# Fitting a nanobody to archease

The surface this nanobody covers on archease, a protein from a Chloroflexota bacterium, has three parts. A target helix presents T65, N68, E69 and Y72. Beside it lie strands carrying E53, T55 and H93, with P57 in an adjoining loop. The third part runs from K115 into a loop bearing Y119 and H120.

Target sequence: MNAEFEIMEHTADVGIIAYGDNLSELFANAAKGLFSLIAELDNIEEGMFRDMEVTAPDRESLLVTWLNELIYLFDTENIIFRKFDIVQLDEKHLKARSYGRKVNATKHEIKTGVKAATYHMLEIKKTNGYQARVVFDI

Starting nanobody: EVQLVESGGGVVQPGGSLRLSCAASGFTISNYNMYWYRQAAGIERELIATILRSGSPIYVDSVKGRFTISRDNSENTMYLQMNSLRAEDTGLYYCARFGDIGSSETYWGQGTLVTVSS

Predicted structure:
Amino acid sequence: MNAEFEIMEHTADVGIIAYGDNLSELFANAAKGLFSLIAELDNIEEGMFRDMEVTAPDRESLLVTWLNELIYLFDTENIIFRKFDIVQLDEKHLKARSYGRKVNATKHEIKTGVKAATYHMLEIKKTNGYQARVVFDI
Amino acid sequence: EVQLVESGGGVVQPGGSLRLSCAASGFTISNYNMYWYRQAAGIERELIATILRSGSPIYVDSVKGRFTISRDNSENTMYLQMNSLRAEDTGLYYCARFGDIGSSETYWGQGTLVTVSS
Repeated sequence: MNAEFEIMEHTADVGIIAYGDNLSELFANAAKGLFSLIAELDNIEEGMFRDMEVTAPDRESLLVTWLNELIYLFDTENIIFRKFDIVQLDEKHLKARSYGRKVNATKHEIKTGVKAATYHMLEIKKTNGYQARVVFDI
Repeated sequence: EVQLVESGGGVVQPGGSLRLSCAASGFTISNYNMYWYRQAAGIERELIATILRSGSPIYVDSVKGRFTISRDNSENTMYLQMNSLRAEDTGLYYCARFGDIGSSETYWGQGTLVTVSS
């Protein structure tokens, strides 16, 4: 069984390598990887959700757009997301329901500030399953 | 009714600078991620820079450090400041907005031509 994601060290930046048996699983695991950098997830309840819809002209741009929308919601609504149900995904569209909880500074451990998912070394490839490399600006 | 109009293209020598503008109408520019693409002759359109609705810029490696994307929300206009221009930067420059959910449409401007030649 492959890991859902791995943390990747790259010079001055932090990234992830996400895995999935299909693209929906890949996108969900990439989002889980992003939030594992942002916060400790073990004790985050899934007591609230946000429905999310994004578009992009190709799947690589779609992945970056997806992750940057999640960063935006964390920054503006203070929600730590930990579970991601990808409802619809094609080359240009994603619909998802993301589950989590509003930040509670007395209960939640915030780790790294993430400014953006970037195009640097961005790659989605299929070998036996899918994998994606994403570098973040912190 | 969504419209994007690029301007500011021209002829410049290598090492020179240009500032492109993308005037948006029919929507509020700060509610969307906005994109610059370019297209050289005989080549597919390529993404070069994005300004996220948060205001955070993202660049592809080939332009990072030379180009700066920005926007003026009061004028509903996005900009691309291009410095240290090279011959390989020659092409048509397009701004773009991706479609709303449920749409495969991408909204493009008509393009503005940038020519870098000695």

Numbering is sequential along each chain, with no antibody scheme applied. Every structure and outcome here is a model's prediction, untested by experiment. Each design makes two swaps in the baseline, the best binder so far.

## CDR2 and CDR3 across the site

Design 1 is S56G+Y59I. In CDR2, S56 only grazes target K115, and Y59 grazes target Y119. Is the predicted effect on affinity enhancing, neutral or detrimental?

Result: Detrimental. G56 has no lasting contact, and I59 still only grazes target Y119. Over in CDR3, backbone hydrogen bonds to target T55 and H93 disappear, suggesting that the binder sits differently.

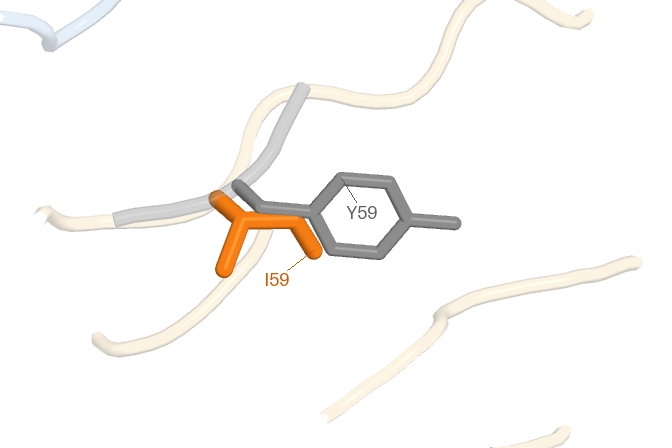
Binder swap Y59I, old side chain gray and new orange; target residues, blue in these close-ups, are too distant to appear. Here and below, any dashes link polar atoms that lie close in one sampled model; the description keeps to bonds found in a majority of the models.

Design 2 is Y32N+I101F. Y32 in CDR1 has no regular partner, while I101 in CDR3 rests on target E53. Could you tell whether this improves affinity?

Result: Yes, predicted affinity improves, and both swaps enter the baseline. F101 lies against target Q88, H93, L94 and K95, while N32 stays off the interface. A flat ring spreading across the strands is the likelier cause, though neither swap is tried alone.

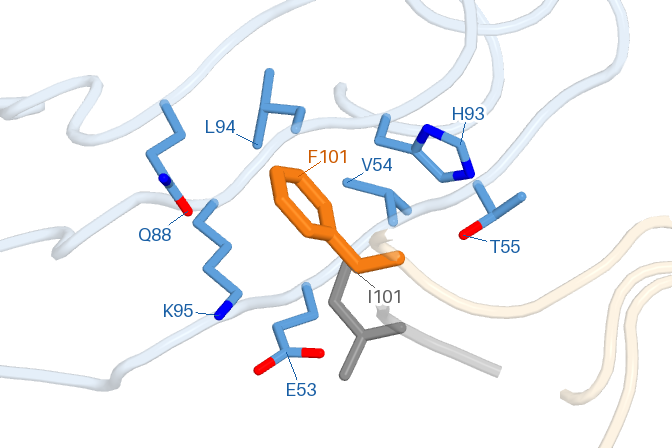
Binder swap I101F with target E53, T55, Q88, H93, L94 and K95.

Design 3 is S54W+I58F. In CDR2, S54 leans on target Y72, and I58 on target T118 and Y119. What happens to affinity when both become aromatic?

Result: Predicted affinity falls sharply. The binder cannot be placed reliably, leaving no contacts to interpret. Crowding by two large rings is one possibility.

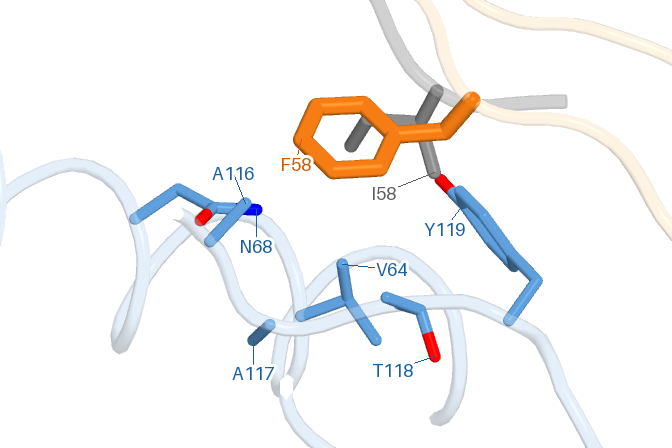
Binder swap I58F with target V64, N68 and A116 through Y119.

Design 4 is I58P+G99R. Binder I58 meets target T118 and Y119, and G99 in CDR3 brushes target T55 and H93. Is this pair affinity-enhancing, affinity-reducing or affinity-neutral?

Result: Strongly affinity-reducing in the model, with no trustworthy binding geometry. Proline removes a backbone hydrogen-bond donor, and arginine adds bulk and charge where there was no side chain. Either might disturb the fit.

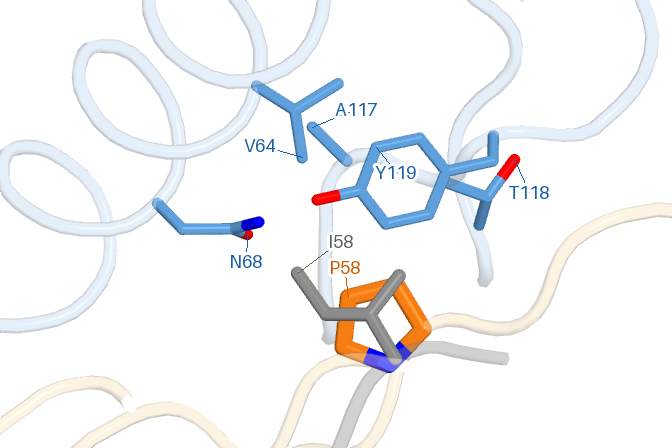
Binder swap I58P with target V64, N68, A117, T118 and Y119.

Design 5 is G99N+F101W. Binder G99 lightly touches target T55 and H93, while F101 covers target Q88 and H93 through K95. Does the pair help or hurt?

Result: It hurts predicted binding. N99 makes a backbone hydrogen bond to target T55, but W101 leaves the phenylalanine's patch for target M52, and binder S103 loses its backbone bond to target H93. The larger ring may not fit the same spot.

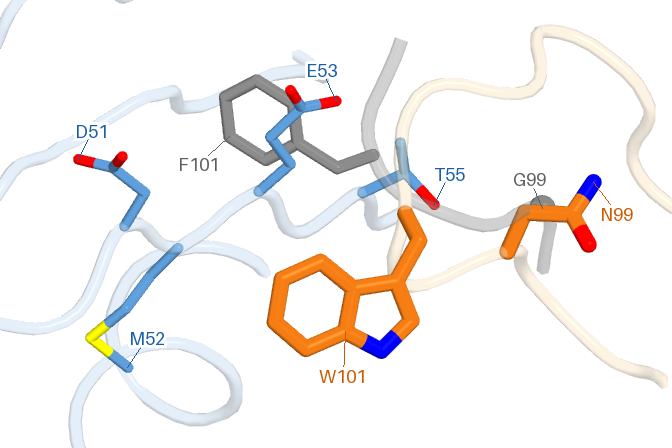
Binder swaps G99N+F101W with target D51, M52, E53 and T55, the old binder overlaid on the new pose.

## Along the target helix

Design 6 is L52Q+G102P. L52 in CDR2 sits against target N68, and G102 in CDR3 skims target H93. Would you classify the effect as enhancing, neutral or detrimental?

Result: Severely detrimental to predicted affinity. Q52 keeps the contact with target N68 and adds a hydrogen bond, while P102 has no stable contact. Proline may restrict CDR3, or the new bond may not repay the cost of taking a polar group out of water.

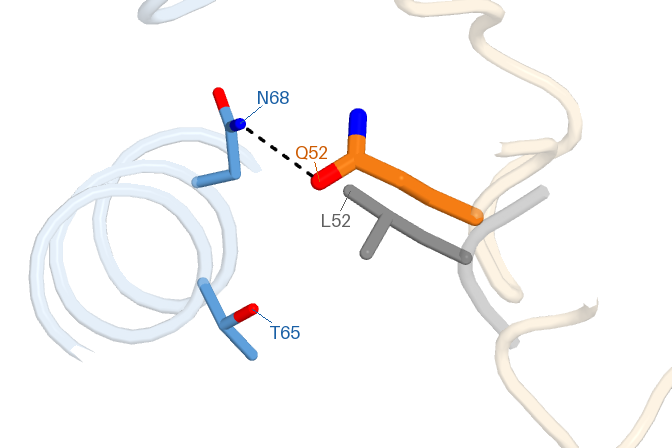
Binder swap L52Q with target T65 and N68.

Design 7 is R53L+S54A. R53 in CDR2 forms a salt bridge with target E69, and its neighbour S54 touches target Y72. Can you say whether these nonpolar replacements improve affinity?

Result: No, predicted affinity drops steeply, and the binder's placement becomes uncertain. Removing both polar side chains may suit this acidic part of the helix poorly.

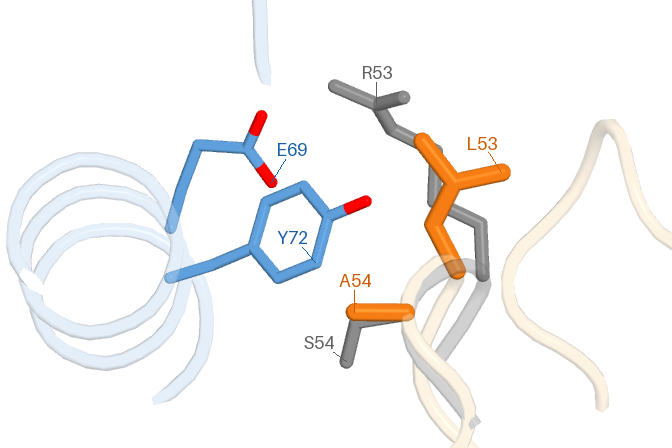
Binder swaps R53L+S54A with target E69 and Y72, the variant overlaid on the baseline pose.

Design 8 is Y35W+S56R. Y35 in CDR1 rests on target P57, while binder S56 now has no consistent partner. What happens to affinity?

Result: Predicted affinity rises, and both swaps join the baseline. W35 only grazes target T65 and Y119, but R56 lies along target K115 and A116, and binder R53 gains contact with target Y72. Arginine and lysine are both positive, so any benefit from R56 probably comes from its reach and packing. The two swaps' shares cannot be separated.

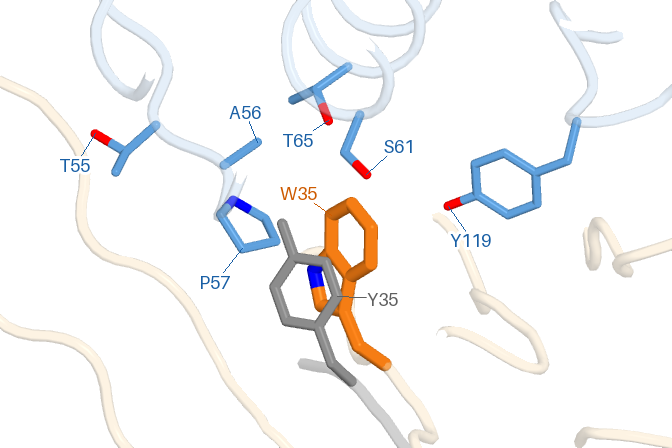
Binder swap Y35W with target T55, A56, P57, S61, T65 and Y119.

Design 9 is R53P+D100S. Binder R53 pairs with target E69 and leans on target Y72, while D100 in CDR3 skims target E53 and T55. Which category fits: affinity-enhancing, affinity-reducing or affinity-neutral?

Result: Affinity-reducing, as modelled. P53 still meets target Y72 but cannot form the salt bridge, and S100 makes only faint contact. Binder F101 also loses its contact with target E53. These losses seem to outweigh new packing by binder W35 and Y37.

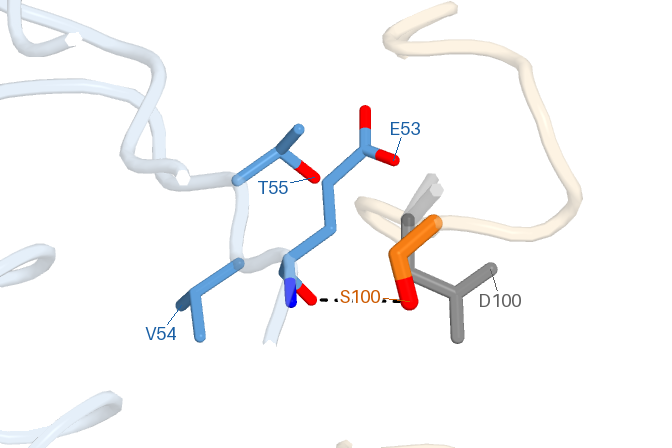
Binder swap D100S with target E53, V54 and T55.

Design 10 is R53V+S54E. Both original residues touch target Y72, and R53 also bridges to target E69. Do these swaps help or hurt?

Result: They hurt predicted binding badly. V53 has no lasting contact, and E54, though still against target Y72, brings a negative charge close to target E69. Trading attraction for repulsion is a plausible cause. Binder G99 also loses its backbone bond to target T55.

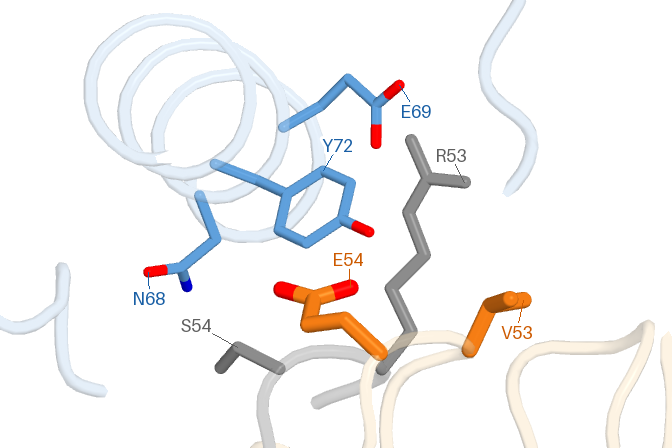
Binder swaps R53V+S54E with target N68, E69 and Y72.

Design 11 is W35S+L52Y. Binder W35 brushes target T65 and Y119, and L52 rests on target N68. Is the effect on affinity enhancing, neutral or detrimental?

Result: Highly detrimental in the prediction. S35 loses touch, yet Y52 lies against target T65 and N68 and hydrogen-bonds to target N68 and Y119. The contacts do not explain so large a loss. Perhaps tryptophan fills space that serine leaves empty.

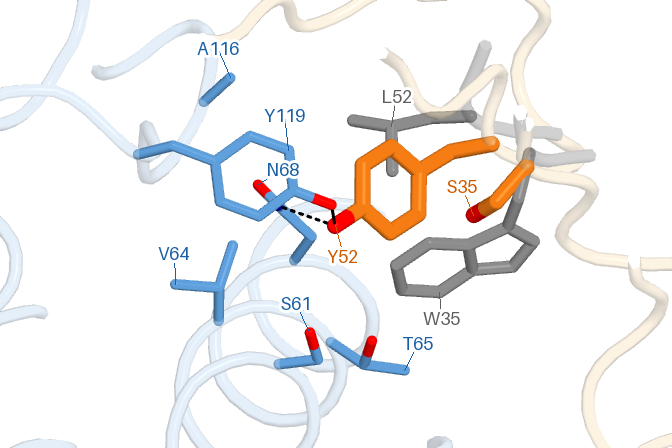
Binder swaps W35S+L52Y with target S61, V64, T65, N68, A116 and Y119.

Design 12 is S54E+G102K. Binder S54 meets target Y72, while G102 has no regular contact in this baseline. Could you tell whether affinity improves?

Result: No, computed affinity drops. K102 finds no partner, and E54 again sits near the like charge of target E69. Binder R53 and R56 lose their packing against target Y72 and K115, respectively. Repulsion is again a reasonable suspect, this time with the neighbouring arginine retained.

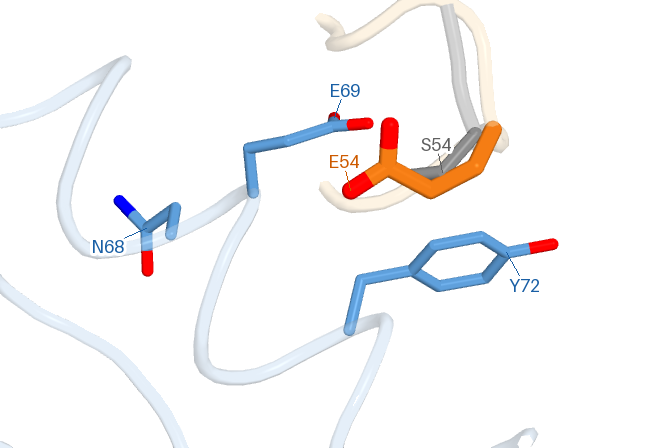
Binder swap S54E with target N68, E69 and Y72, the old binder overlaid on the new pose.

## The helix and its flanks

Design 13 is R56Q+G99L. Binder R56 lies along target K115 and A116, and G99 makes a backbone hydrogen bond to target T55. What happens to affinity with these swaps?

Result: Modelled affinity falls. Q56 keeps only target A116, while L99 preserves the backbone bond. The shorter reach at 56 may matter, as may the loss of glycine's flexibility at 99.

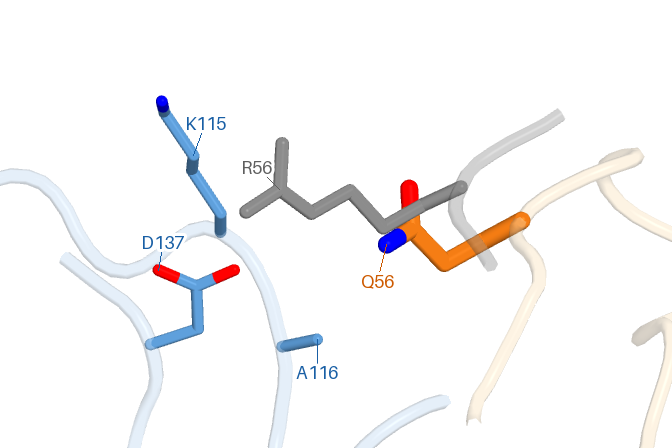
Binder swap R56Q with target K115, A116 and D137.

Design 14 is N33Y+T106E. N33 in CDR1 just reaches target T65, and T106 in CDR3 has no stable contact. Would you call the pair affinity-enhancing, affinity-reducing or affinity-neutral?

Result: Affinity-enhancing by prediction, and both swaps are carried forward. Y33 rests on target T65 and hydrogen-bonds to target E69, including its backbone. E106 forms a salt bridge with target K92, and binder W35 settles against target P57. Both swaps find chemically suitable partners, so either could contribute.

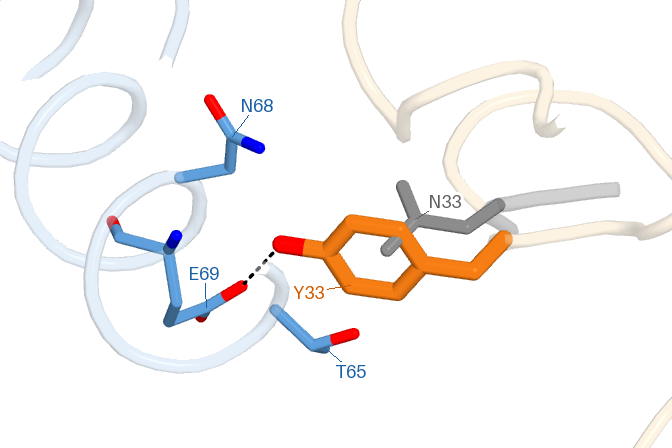
Binder swap N33Y with target T65, N68 and E69.

Design 15 is R53V+I58W. Binder R53 engages target E69 and Y72, while I58 sits against target Y119. Does this help or hurt?

Result: It greatly hurts predicted binding, and no dependable pose emerges. Valine cannot make the salt bridge, and tryptophan may be too bulky for position 58.

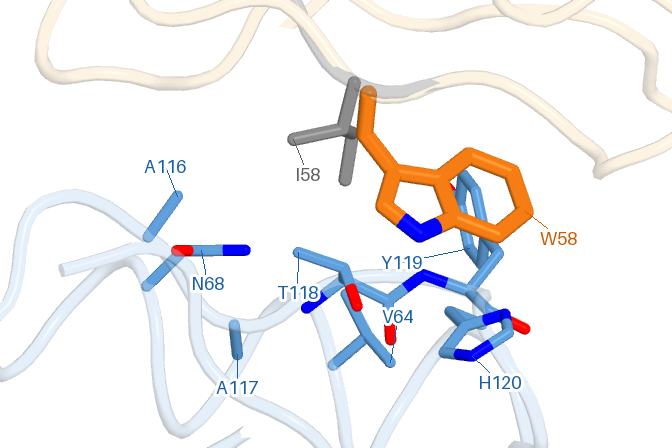
Binder swap I58W with target V64, N68 and A116 through H120, the variant overlaid on the baseline pose.

Design 16 is Y33A+R53Q. Both original residues bond to target E69, with Y33 also touching target T65 and R53 touching target Y72. Is the effect enhancing, neutral or detrimental?

Result: Neutral, with predicted affinity about the same, so the baseline stays. A33 grazes target T55, and Q53 makes a backbone hydrogen bond to target E69. New packing may compensate: binder W35 meets target S61, and L52 meets target T65 and E69. Neither the tyrosine nor this salt bridge appears indispensable.

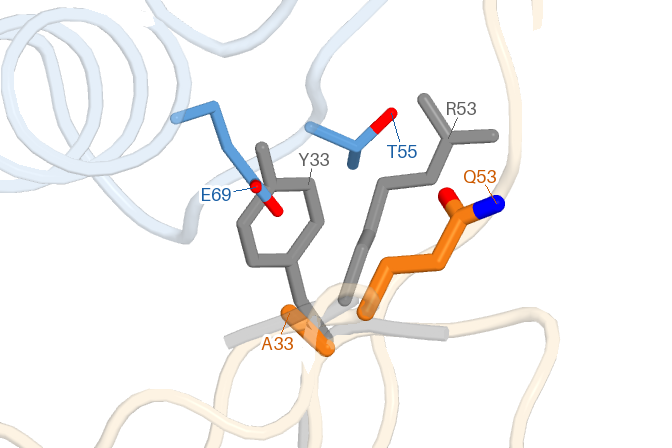
Binder swaps Y33A+R53Q with target T55 and E69, the old binder overlaid on the new pose.

Design 17 is I58T+F101Y. Binder I58 rests on target Y119. F101 covers target E53, Q88 and H93 through K95, with a backbone bond to target T55. Can you say whether affinity improves?

Result: No, predicted affinity drops a long way. T58 only skims target A116, A117 and Y119, and Y101 retains just target E53. Binder T50 and G99 lose hydrogen bonds, although CDR3 gains other contacts. Each swap adds a hydroxyl where nonpolar packing may be preferred.

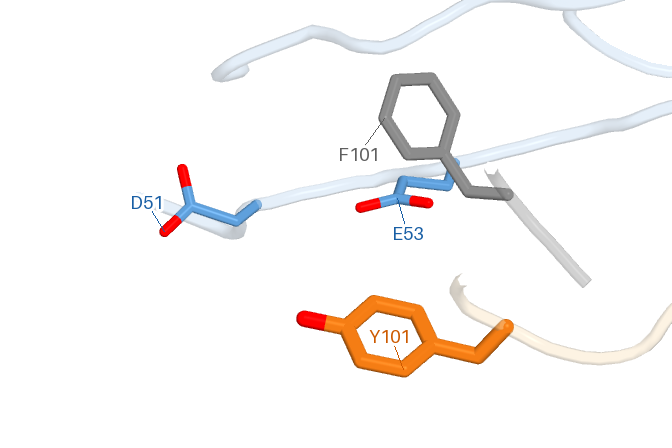
Binder swap F101Y with target D51 and E53, the old binder overlaid on the new pose.

## The whole interface

The best binder is design 14, which carries Y32N+N33Y+Y35W+S56R+I101F+T106E and is predicted to bind far better than the start.

Final sequence: EVQLVESGGGVVQPGGSLRLSCAASGFTISNNYMWWYRQAAGIERELIATILRSGRPIYVDSVKGRFTISRDNSENTMYLQMNSLRAEDTGLYYCARFGDFGSSEEYWGQGTLVTVSS

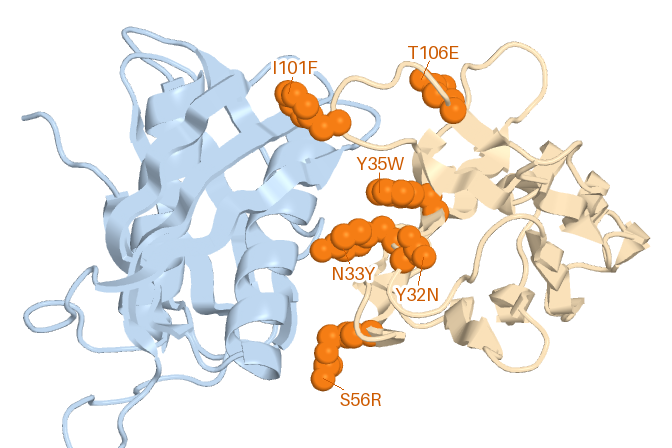
The final complex, target pale blue and binder pale orange, with side chains that differ from the start as orange spheres.

Because the swaps come in pairs, preferences at single positions are inferences. On the target's strands, the predictions favor phenylalanine at binder position 101, glycines at 99 and 102, and backbone bonds to target T55 and H93. A glutamate at binder 106 complements target K92.

Along the helix, they favor leucine at binder 52, a polar residue such as arginine at 53, and a small serine at 54. Binder Y33 offers hydrogen bonds to target E69, though alanine does about as well when paired with Q53. Aromatic binder residues W35 and Y37 cover target P57, and the long R56 side chain reaches target K115. Binder L47, T50, I58 and V60 gather around target Y119, while binder D61 hydrogen-bonds to target H120.

The predictions disfavor an acid at binder 54, nonpolar replacements at 53, and larger or more polar rings at 101. Every design that replaces binder L52 or I58 fares far worse, even when it adds hydrogen bonds, so the models favor keeping both as medium-sized aliphatic residues.